# Fitting a nanobody to a DUF3486 family protein

How does a binder cover a surface where long, positively charged side chains lie beside small hydrophobic ones? Charges need water or a polar partner, while hydrocarbon prefers burial. This site on a DUF3486 family protein from Hyphomicrobiales presents both.

The target sequence: MTLNIDDYDDYVDQDIRLIILRALAAEDNGAMHEGRLEIELKRFGYSKTREYIRNQLTFLEKTAGAVRNIVSGTVMVATIRKAGRAHLDRAQFLEGVKRPADPD

The starting nanobody: QVQLQESGGGLVAAGGSLRLSCAASGNVDSIQSTGWYRQAPGKERELVASIDDEDDTKYADSVKGRFTISRDNAKNTVYLAMASLKPEDTAVYYCAAKALEVDESLFGGVKFVQYWGQGTQVTVSS

Predicted starting complex, target first:
């Protein structure tokens, strides 16, 4: 199989979606706004625009069913849902989201 | 800014039934869970039942099997169906909603804010 630039872009999107779910699940309330998510992504070497992050949050809500998004003032806030936690727990995987690595 | 209005309280004989309603208005999209609390004279306010935005419910042990909480999203209303009422269920019942808000003091964090209704009296006669 030959990797091309589209395969790499899909991998990056799916990796970022996993990072977002992990960041949300680590919060006591399961929620994080887009500005904080931008900071989390930078920790993994991803410098992305606000619009890009909103597109990933929309995918996670509308396509994957993994989060619920609301707009509070001018910022989007994402809250992780049961389907997102099930993906992280390896109980039921979501299409378009990178799978968490096996423990150990 | 969430406002909650309870209704459906009243006087009922032991063994009877009532249905409480809690209508939400304002920033209803921010609500993550809604619950019913009760407070009898001289006692602390206690959780009776709650329901979240994925329909997961919690009940106090004293009401399990007798009370049912439900939500109608089209009406932004949460109900508490109370059956097999006992005199010890006599209390003021309060609707409370936990709403998600941006917390600028937490460096881009979020917090839950609790909003309360005014309460509705339920009296169960012997």
């Amino acid at each position: 199989m030959t990797l091309n630039i589209d395969d790499y872009d899909d991998y990056v999107d799916q990796d970022i979606r996993l990072i977002i779910l992990r960041a949300l699940a680590a919060e006591d309330n399961g929620a994080m706004h887009e500005g904080r998510l931008e900071i989390e992504l930078k920790r993994f070497g991803y410098s992305k625009t606000r619009e890009y992050i909103r597109n990933q949050l929309t995918f996670l809500e509308k396509t994957a069913g993994a989060v619920r998004n609301i707009v509070s003032g001018t910022v989007m806030v994402a809250t992780i849902r049961k389907a997102g936690r099930a993906h992280l727990d390896r109980a039921q995987f979501l299409e378009g989201v990178k799978r968490p690595a096996d423990p150990d | 800014q969430v406002q909650l209005q309870e209704s459906g309280g009243g006087l009922v004989a032991a063994g009877g039934s009532l249905r409480l309603s809690c209508a939400a208005s304002g920033n209803v999209d921010s609500i993550q869970s809604t619950g019913w609390y009760r407070q009898a004279p001289g006692k602390e306010r206690e959780l009776v039942a709650s329901i979240d935005d994925e329909d997961d419910t919690k009940y106090a042990d004293s009401v399990k099997g007798r009370f049912t909480i439900s939500r109608d999203n089209a009406k932004n209303t949460v109900y508490l169906a109370m059956a097999s009422l006992k005199p010890e269920d006599t209390a003021v019942y309060y609707c409370a909603a936990k709403a998600l808000e941006v917390d600028e003091s937490l460096f881009g964090g979020v917090k839950f804010v609790q909003y309360w209704g005014q309460g509705t009296q339920v009296t169960v006669s012997s």

Numbering runs sequentially along each chain, without an antibody scheme. The structures and binding effects, however believable, are computed rather than measured. Each trial mutates the working design, the best nanobody so far, and is compared with it.

## D56S and G109P

In CDR2, D56 forms a salt bridge with target K82, while G109 in CDR3 grazes target H33. What happens when serine removes the charge and proline stiffens the loop?

The pair is predicted to be neutral, so the working design stands. The salt bridge disappears, but binder S105, L106 and F107 gain contacts with target H33, V75 and G35, respectively. Either the bridge matters little or these gains offset it.

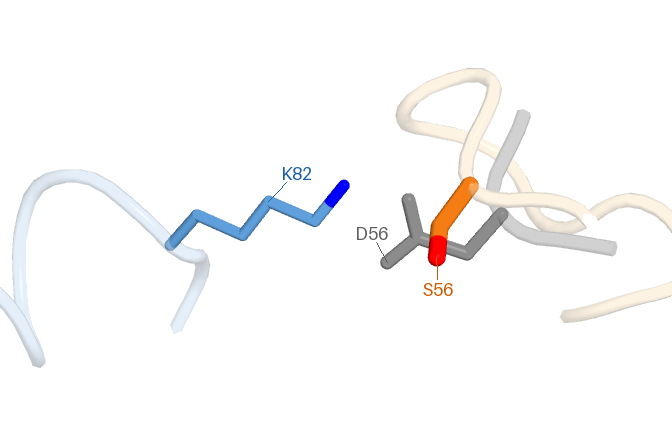
D56S near target K82, with the old side chain gray, the new one orange and the target blue. Only one of the repeated predictions is pictured each time, with dashes for its possible hydrogen bonds; the text goes by what most predictions agree on, which may be fewer bonds.

## S30I and V102T

S30 in CDR1 brushes target I70, and V102 in CDR3 rests on target S72. What comes of making the first more hydrophobic and the second more polar?

The variant scores below the working design. I30 packs against target I70, while T102 meets target V75 and hydrogen-bonds through its backbone to S72. These added contacts do not explain the decline.

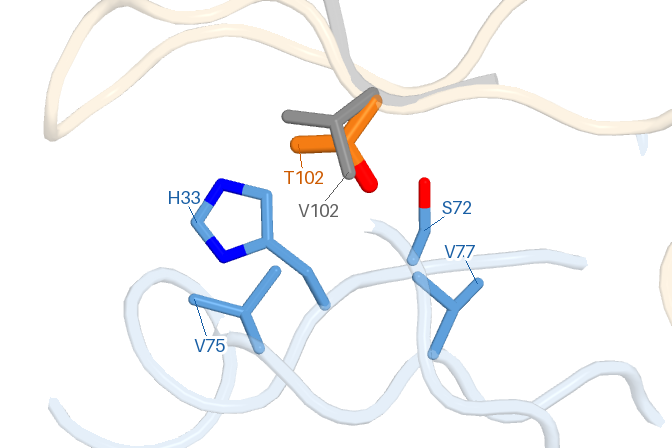
V102T among target H33, S72, V75 and V77.

## L100D and F112L

In CDR3, L100 lies against target I70 and V77, and F112 against target N29. How do an acid and a smaller hydrophobic residue fare in their places?

They are expected to hurt. L112 still reaches target N29, but D100 keeps only I70. A carboxylate is costly to strip of water and probably suits this nonpolar patch poorly, although the lost aromatic ring may also count.

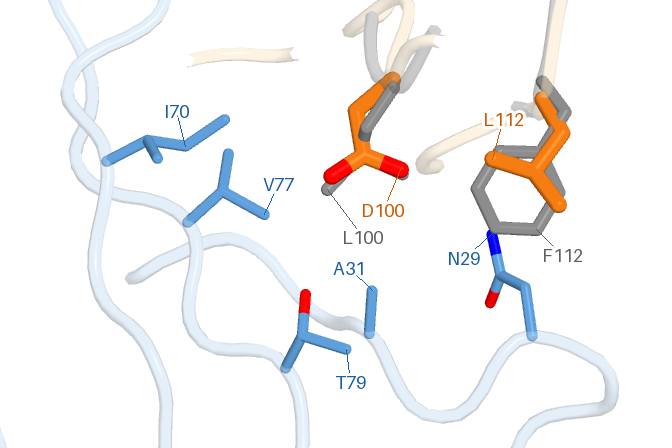
L100D and F112L with target N29, A31, I70, V77 and T79.

## S30D and E54D

S30 skims target I70. E54 in CDR2 lies against target R81 and K82, pairing with the arginine's charge and hydrogen-bonding to the lysine's backbone. Does it matter if one acid is added and another shortened?

The modelled interface deteriorates. D54 preserves the glutamate's contacts and D30 stays peripheral, but binder D53 loses its salt bridge to target R81. Despite gains elsewhere, the mutations may unsettle this charge network.

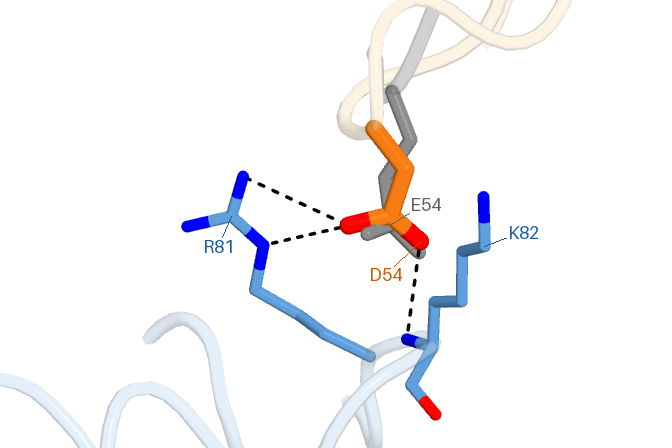
E54D beside target R81 and K82.

## S30D and I31Y

S30 has only its glancing contact with target I70, while the backbone of I31 hydrogen-bonds to target R68. What if the same aspartate comes with a neighboring tyrosine?

This is expected to be a weaker binder. Y31 makes no lasting contact, and the bridge from binder D53 to target R81 is again lost, although CDR3 gains contacts. Both S30D variants lose that bridge, which casts suspicion on the aspartate without isolating it.

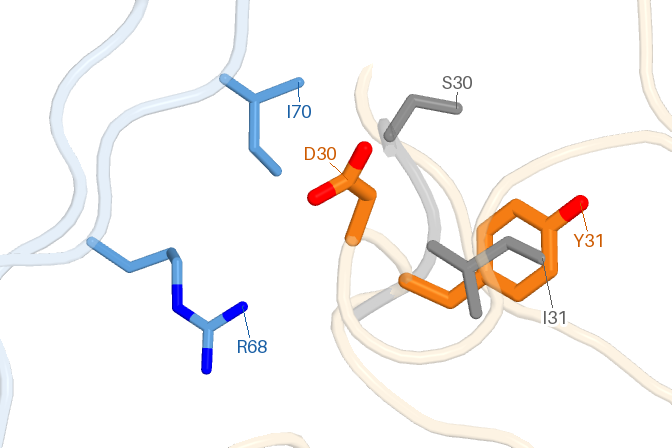
S30D and I31Y near target R68 and I70, with the old binder overlaid on the new pose.

## E54P and D56E

E54 pairs with target R81, and D56 with target K82. How does CDR2 respond to a proline and a longer acid?

The pair is predicted to be strongly deleterious. P54 still touches target R81, but both salt bridges vanish, as do the bridge from binder D53 to R81 and the hydrogen bond from binder D29 to target R68. Removing a charge while constraining the backbone may shift this whole side of the interface.

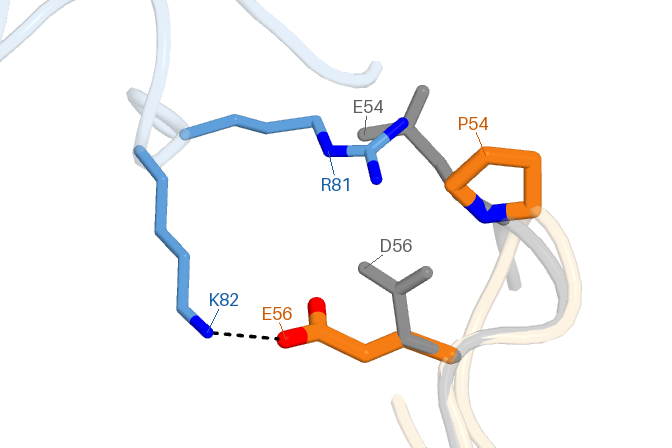
E54P and D56E near target R81 and K82, with the old binder overlaid on the new pose.

## E54Y and D56W

Aromatic rings can stack against positively charged groups. Can they replace the two acids that pair with target R81 and K82?

The variant scores far below the working design. No reliable binding pose emerges, so its contacts cannot be read. Plausibly, the bulky, uncharged rings neither fit here nor replace the electrostatic attraction.

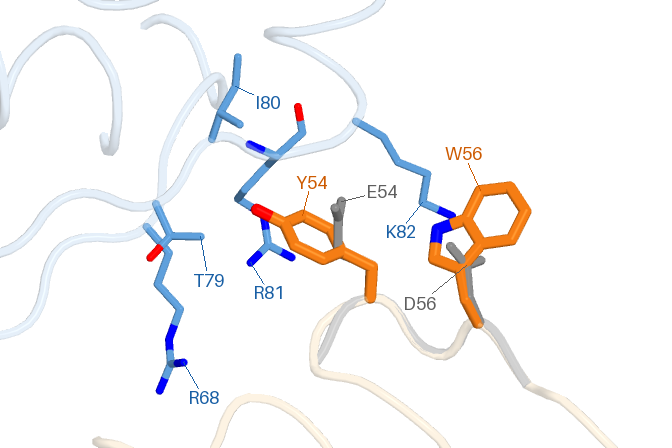
E54Y and D56W near target R68, R81 and K82, with the variant overlaid on the earlier design's pose.

## E54S and G108H

E54 engages target R81 and K82, while the backbone of G108 in CDR3 hydrogen-bonds to target H33. What follows from shrinking one residue and enlarging the other?

The mutations are expected to hurt badly, and the nanobody's placement is uncertain. The lost charge, a poorly accommodated histidine or both could be responsible.

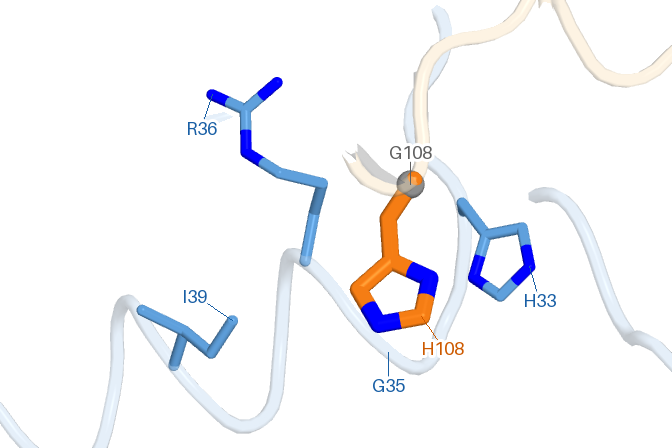
G108H with target H33, G35, R36 and I39.

## D56L and G109S

D56 pairs with target K82, and G109 sits at the fringe of target H33. How do leucine and serine compare?

The modelled interface deteriorates sharply. Neither new residue holds a contact. Since the D56S variant loses the same bridge at no net cost, the trouble may be a hydrophobic leucine in polar surroundings, but the contacts do not settle it.

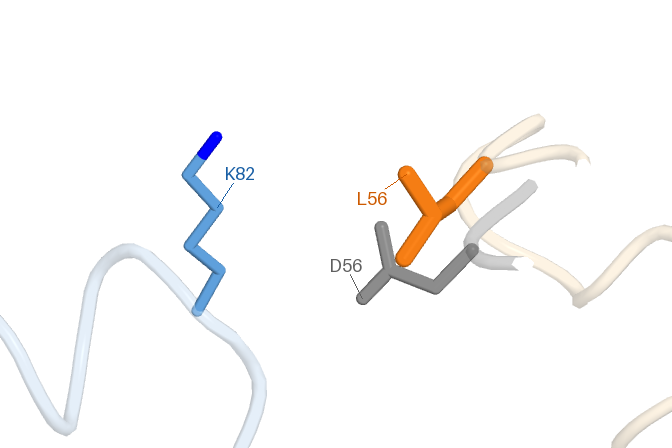
D56L beside target K82.

## L100S and G109Y

L100 covers target I70 and V77, whereas G109 hardly meets target H33. What does moving bulk from one end of this loop to the other do?

The result is expected to be a much weaker binder. S100 only brushes target I70, and Y109 merely skims target E27, N29 and R36. Lost hydrophobic packing is a likely cause, consistent with the L100D variant.

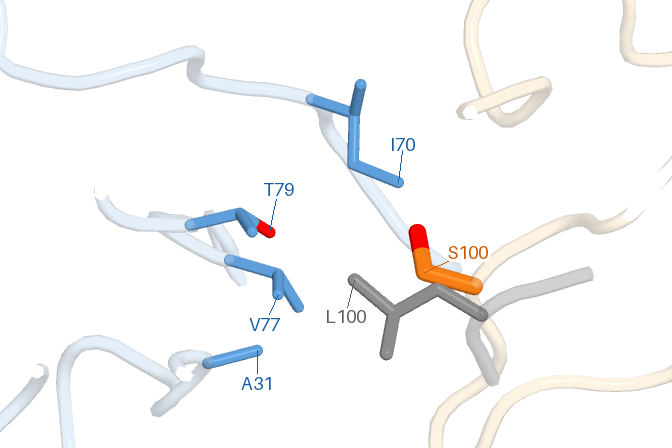
L100S facing target A31, I70, V77 and T79.

## D29E and F107Y

The backbone of D29 in CDR1 hydrogen-bonds to target R68, and F107 in CDR3 has no stable partner. Do two conservative mutations register?

They are predicted to be neutral and are not kept. E29 retains the backbone bond, while Y107 meets target I39 and hydrogen-bonds to R50. Binder G108 and V110, however, lose their backbone bonds to target H33 and N29, so gains and losses may cancel.

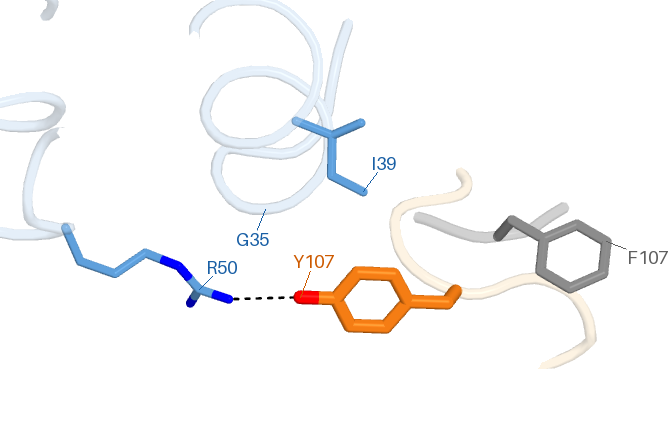
F107Y with target G35, I39 and R50.

## G109E and V110I

G109 grazes target H33. V110 sits on target A31 and V77, its backbone bonded to N29. What do a charge and an extra methyl group bring?

The variant scores about level with the working design, which stays in place. E109 finds no steady partner. I110 adds target M32 to its packing but loses the bond to N29, perhaps an even trade.

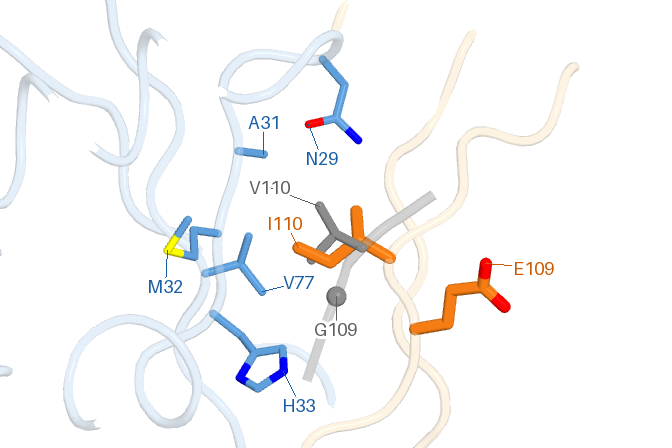
V110I and G109E among target N29, A31, M32, H33 and V77.

## G109Y and K111R

G109 and K111 make only faint contact with target H33 and N29, respectively. Do larger side chains make a difference?

The modelled interface is essentially unchanged, and neither mutation is kept. Y109 has no lasting contact, and R111 remains marginal. Tolerance of tyrosine here points to L100S as the likelier cause of the earlier loss with G109Y.

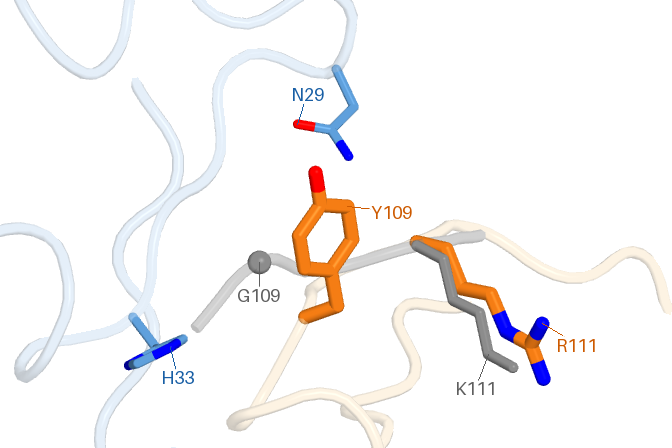
G109Y and K111R near target N29 and H33.

## E104L and G108P

E104 in CDR3 has no steady contact, and G108 offers its backbone to target H33. What happens with leucine and proline in their places?

The pair is predicted to be beneficial, and this variant becomes the working design. L104 packs against target H33 and makes a backbone hydrogen bond to R36. P108 meets target E27 and M32 and bonds backbone to backbone with H33, although binder V110 loses its bond to target N29. Added nonpolar contact and a stiffer loop may both contribute.

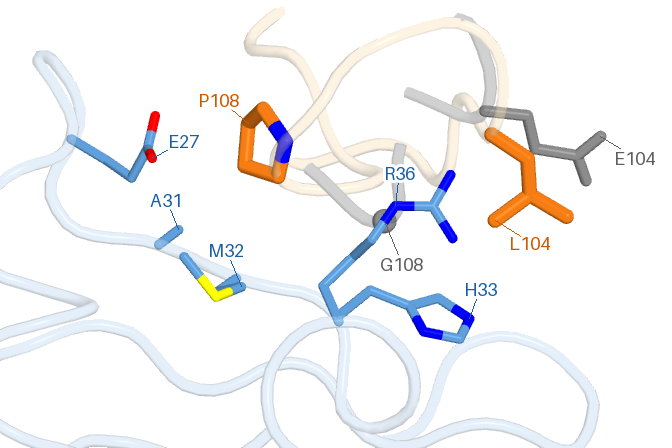
G108P and E104L with target E27, M32, H33 and R36, the old binder overlaid on the new pose.

## L100R and G109L

L100 now touches target A31, I70 and V77, while G109 brushes target H33 and R36. Can arginine's long chain stand in for leucine, with a new leucine at 109?

The variant scores far below the working design. R100 keeps target I70 and hydrogen-bonds to T79, but gives up A31 and V77. L109 stays peripheral, and binder L104 loses its packing against target H33. As with aspartate and serine, a polar group at 100 probably cannot replace hydrophobic burial.

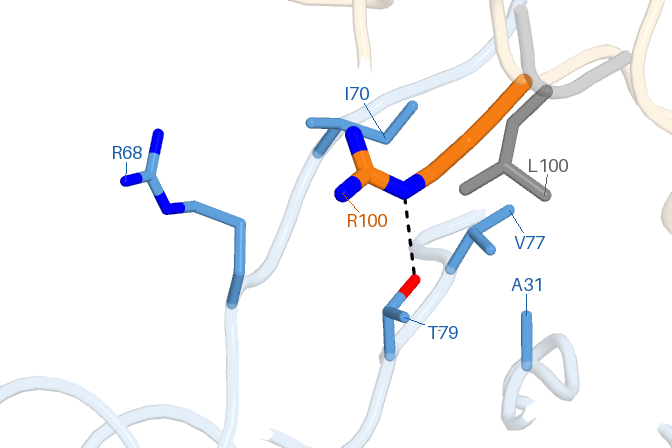
L100R among target A31, R68, I70, V77 and T79.

## Q32F and V110I

Q32 in CDR1 scarcely reaches target R68, and V110 now lies against target A31, M32, H33 and V77. What does more hydrophobic bulk do at these positions?

The modelled interface improves, and both mutations are carried forward. F32 spreads across target R68, I70, T79 and R81. I110 keeps the valine's partners except M32, and binder P108 gains target R36. Binder D53 loses a backbone bond to target R81, and L100 loses target A31. The ring's new packing is the likelier contributor, since V110I appears in an earlier neutral pair, but neither mutation is tested alone.

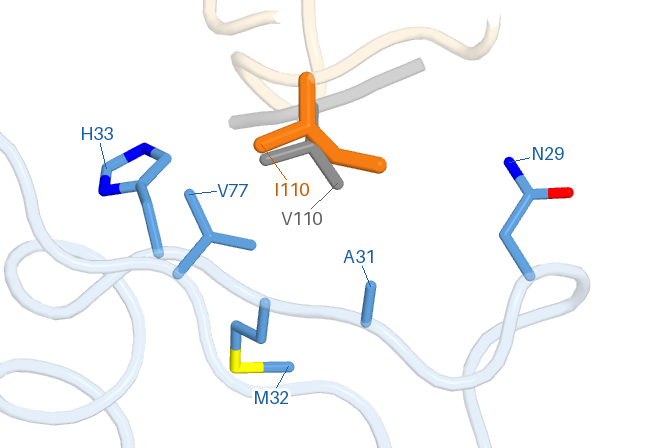
V110I with target N29, A31, M32, H33 and V77.

## What this target wants from a binder

The best design overall carries Q32F, E104L, G108P and V110I. It is expected to be a much stronger binder than the starting nanobody, and its interface is confidently predicted.

Its sequence: QVQLQESGGGLVAAGGSLRLSCAASGNVDSIFSTGWYRQAPGKERELVASIDDEDDTKYADSVKGRFTISRDNAKNTVYLAMASLKPEDTAVYYCAAKALEVDLSLFPGIKFVQYWGQGTQVTVSS

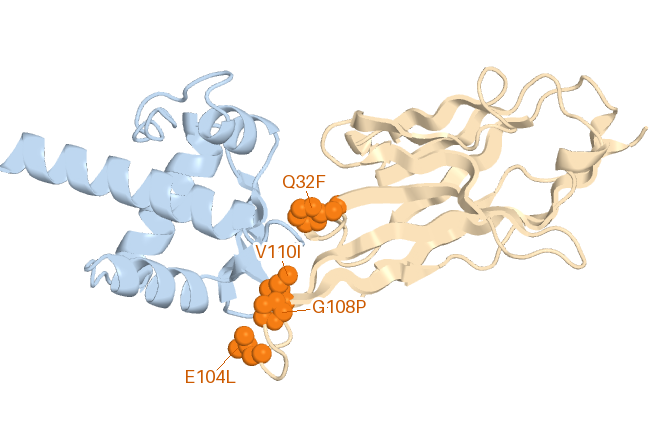
The whole final complex, with the target pale blue, the binder pale orange and the mutated side chains as orange spheres.

The predictions favor hydrophobic cover for the target's strands: binder L100 on I70 and V77, V102 on S72 and V75, L104 on H33, and I110 on A31, H33 and V77. Around these, binder P108 and F107 lean on target R36, and F112 on target N29. An aromatic ring at binder position 32 appears to suit the spot where target I70 adjoins the arginines.

For the basic patch, they favor acids in CDR2, with D53 pairing with target R68 and R81, and E54 engaging R81 and K82. The backbones of binder D29 and I31 also hold target R68. The bridge from binder D56 to target K82 seems more negotiable, and binder position 109 accepts several different residues.

Although every inference rests on paired mutations, the predictions argue against polar or charged residues at binder position 100, against replacing E54, against large hydrophobic residues at 56, and against adding an acid at 30.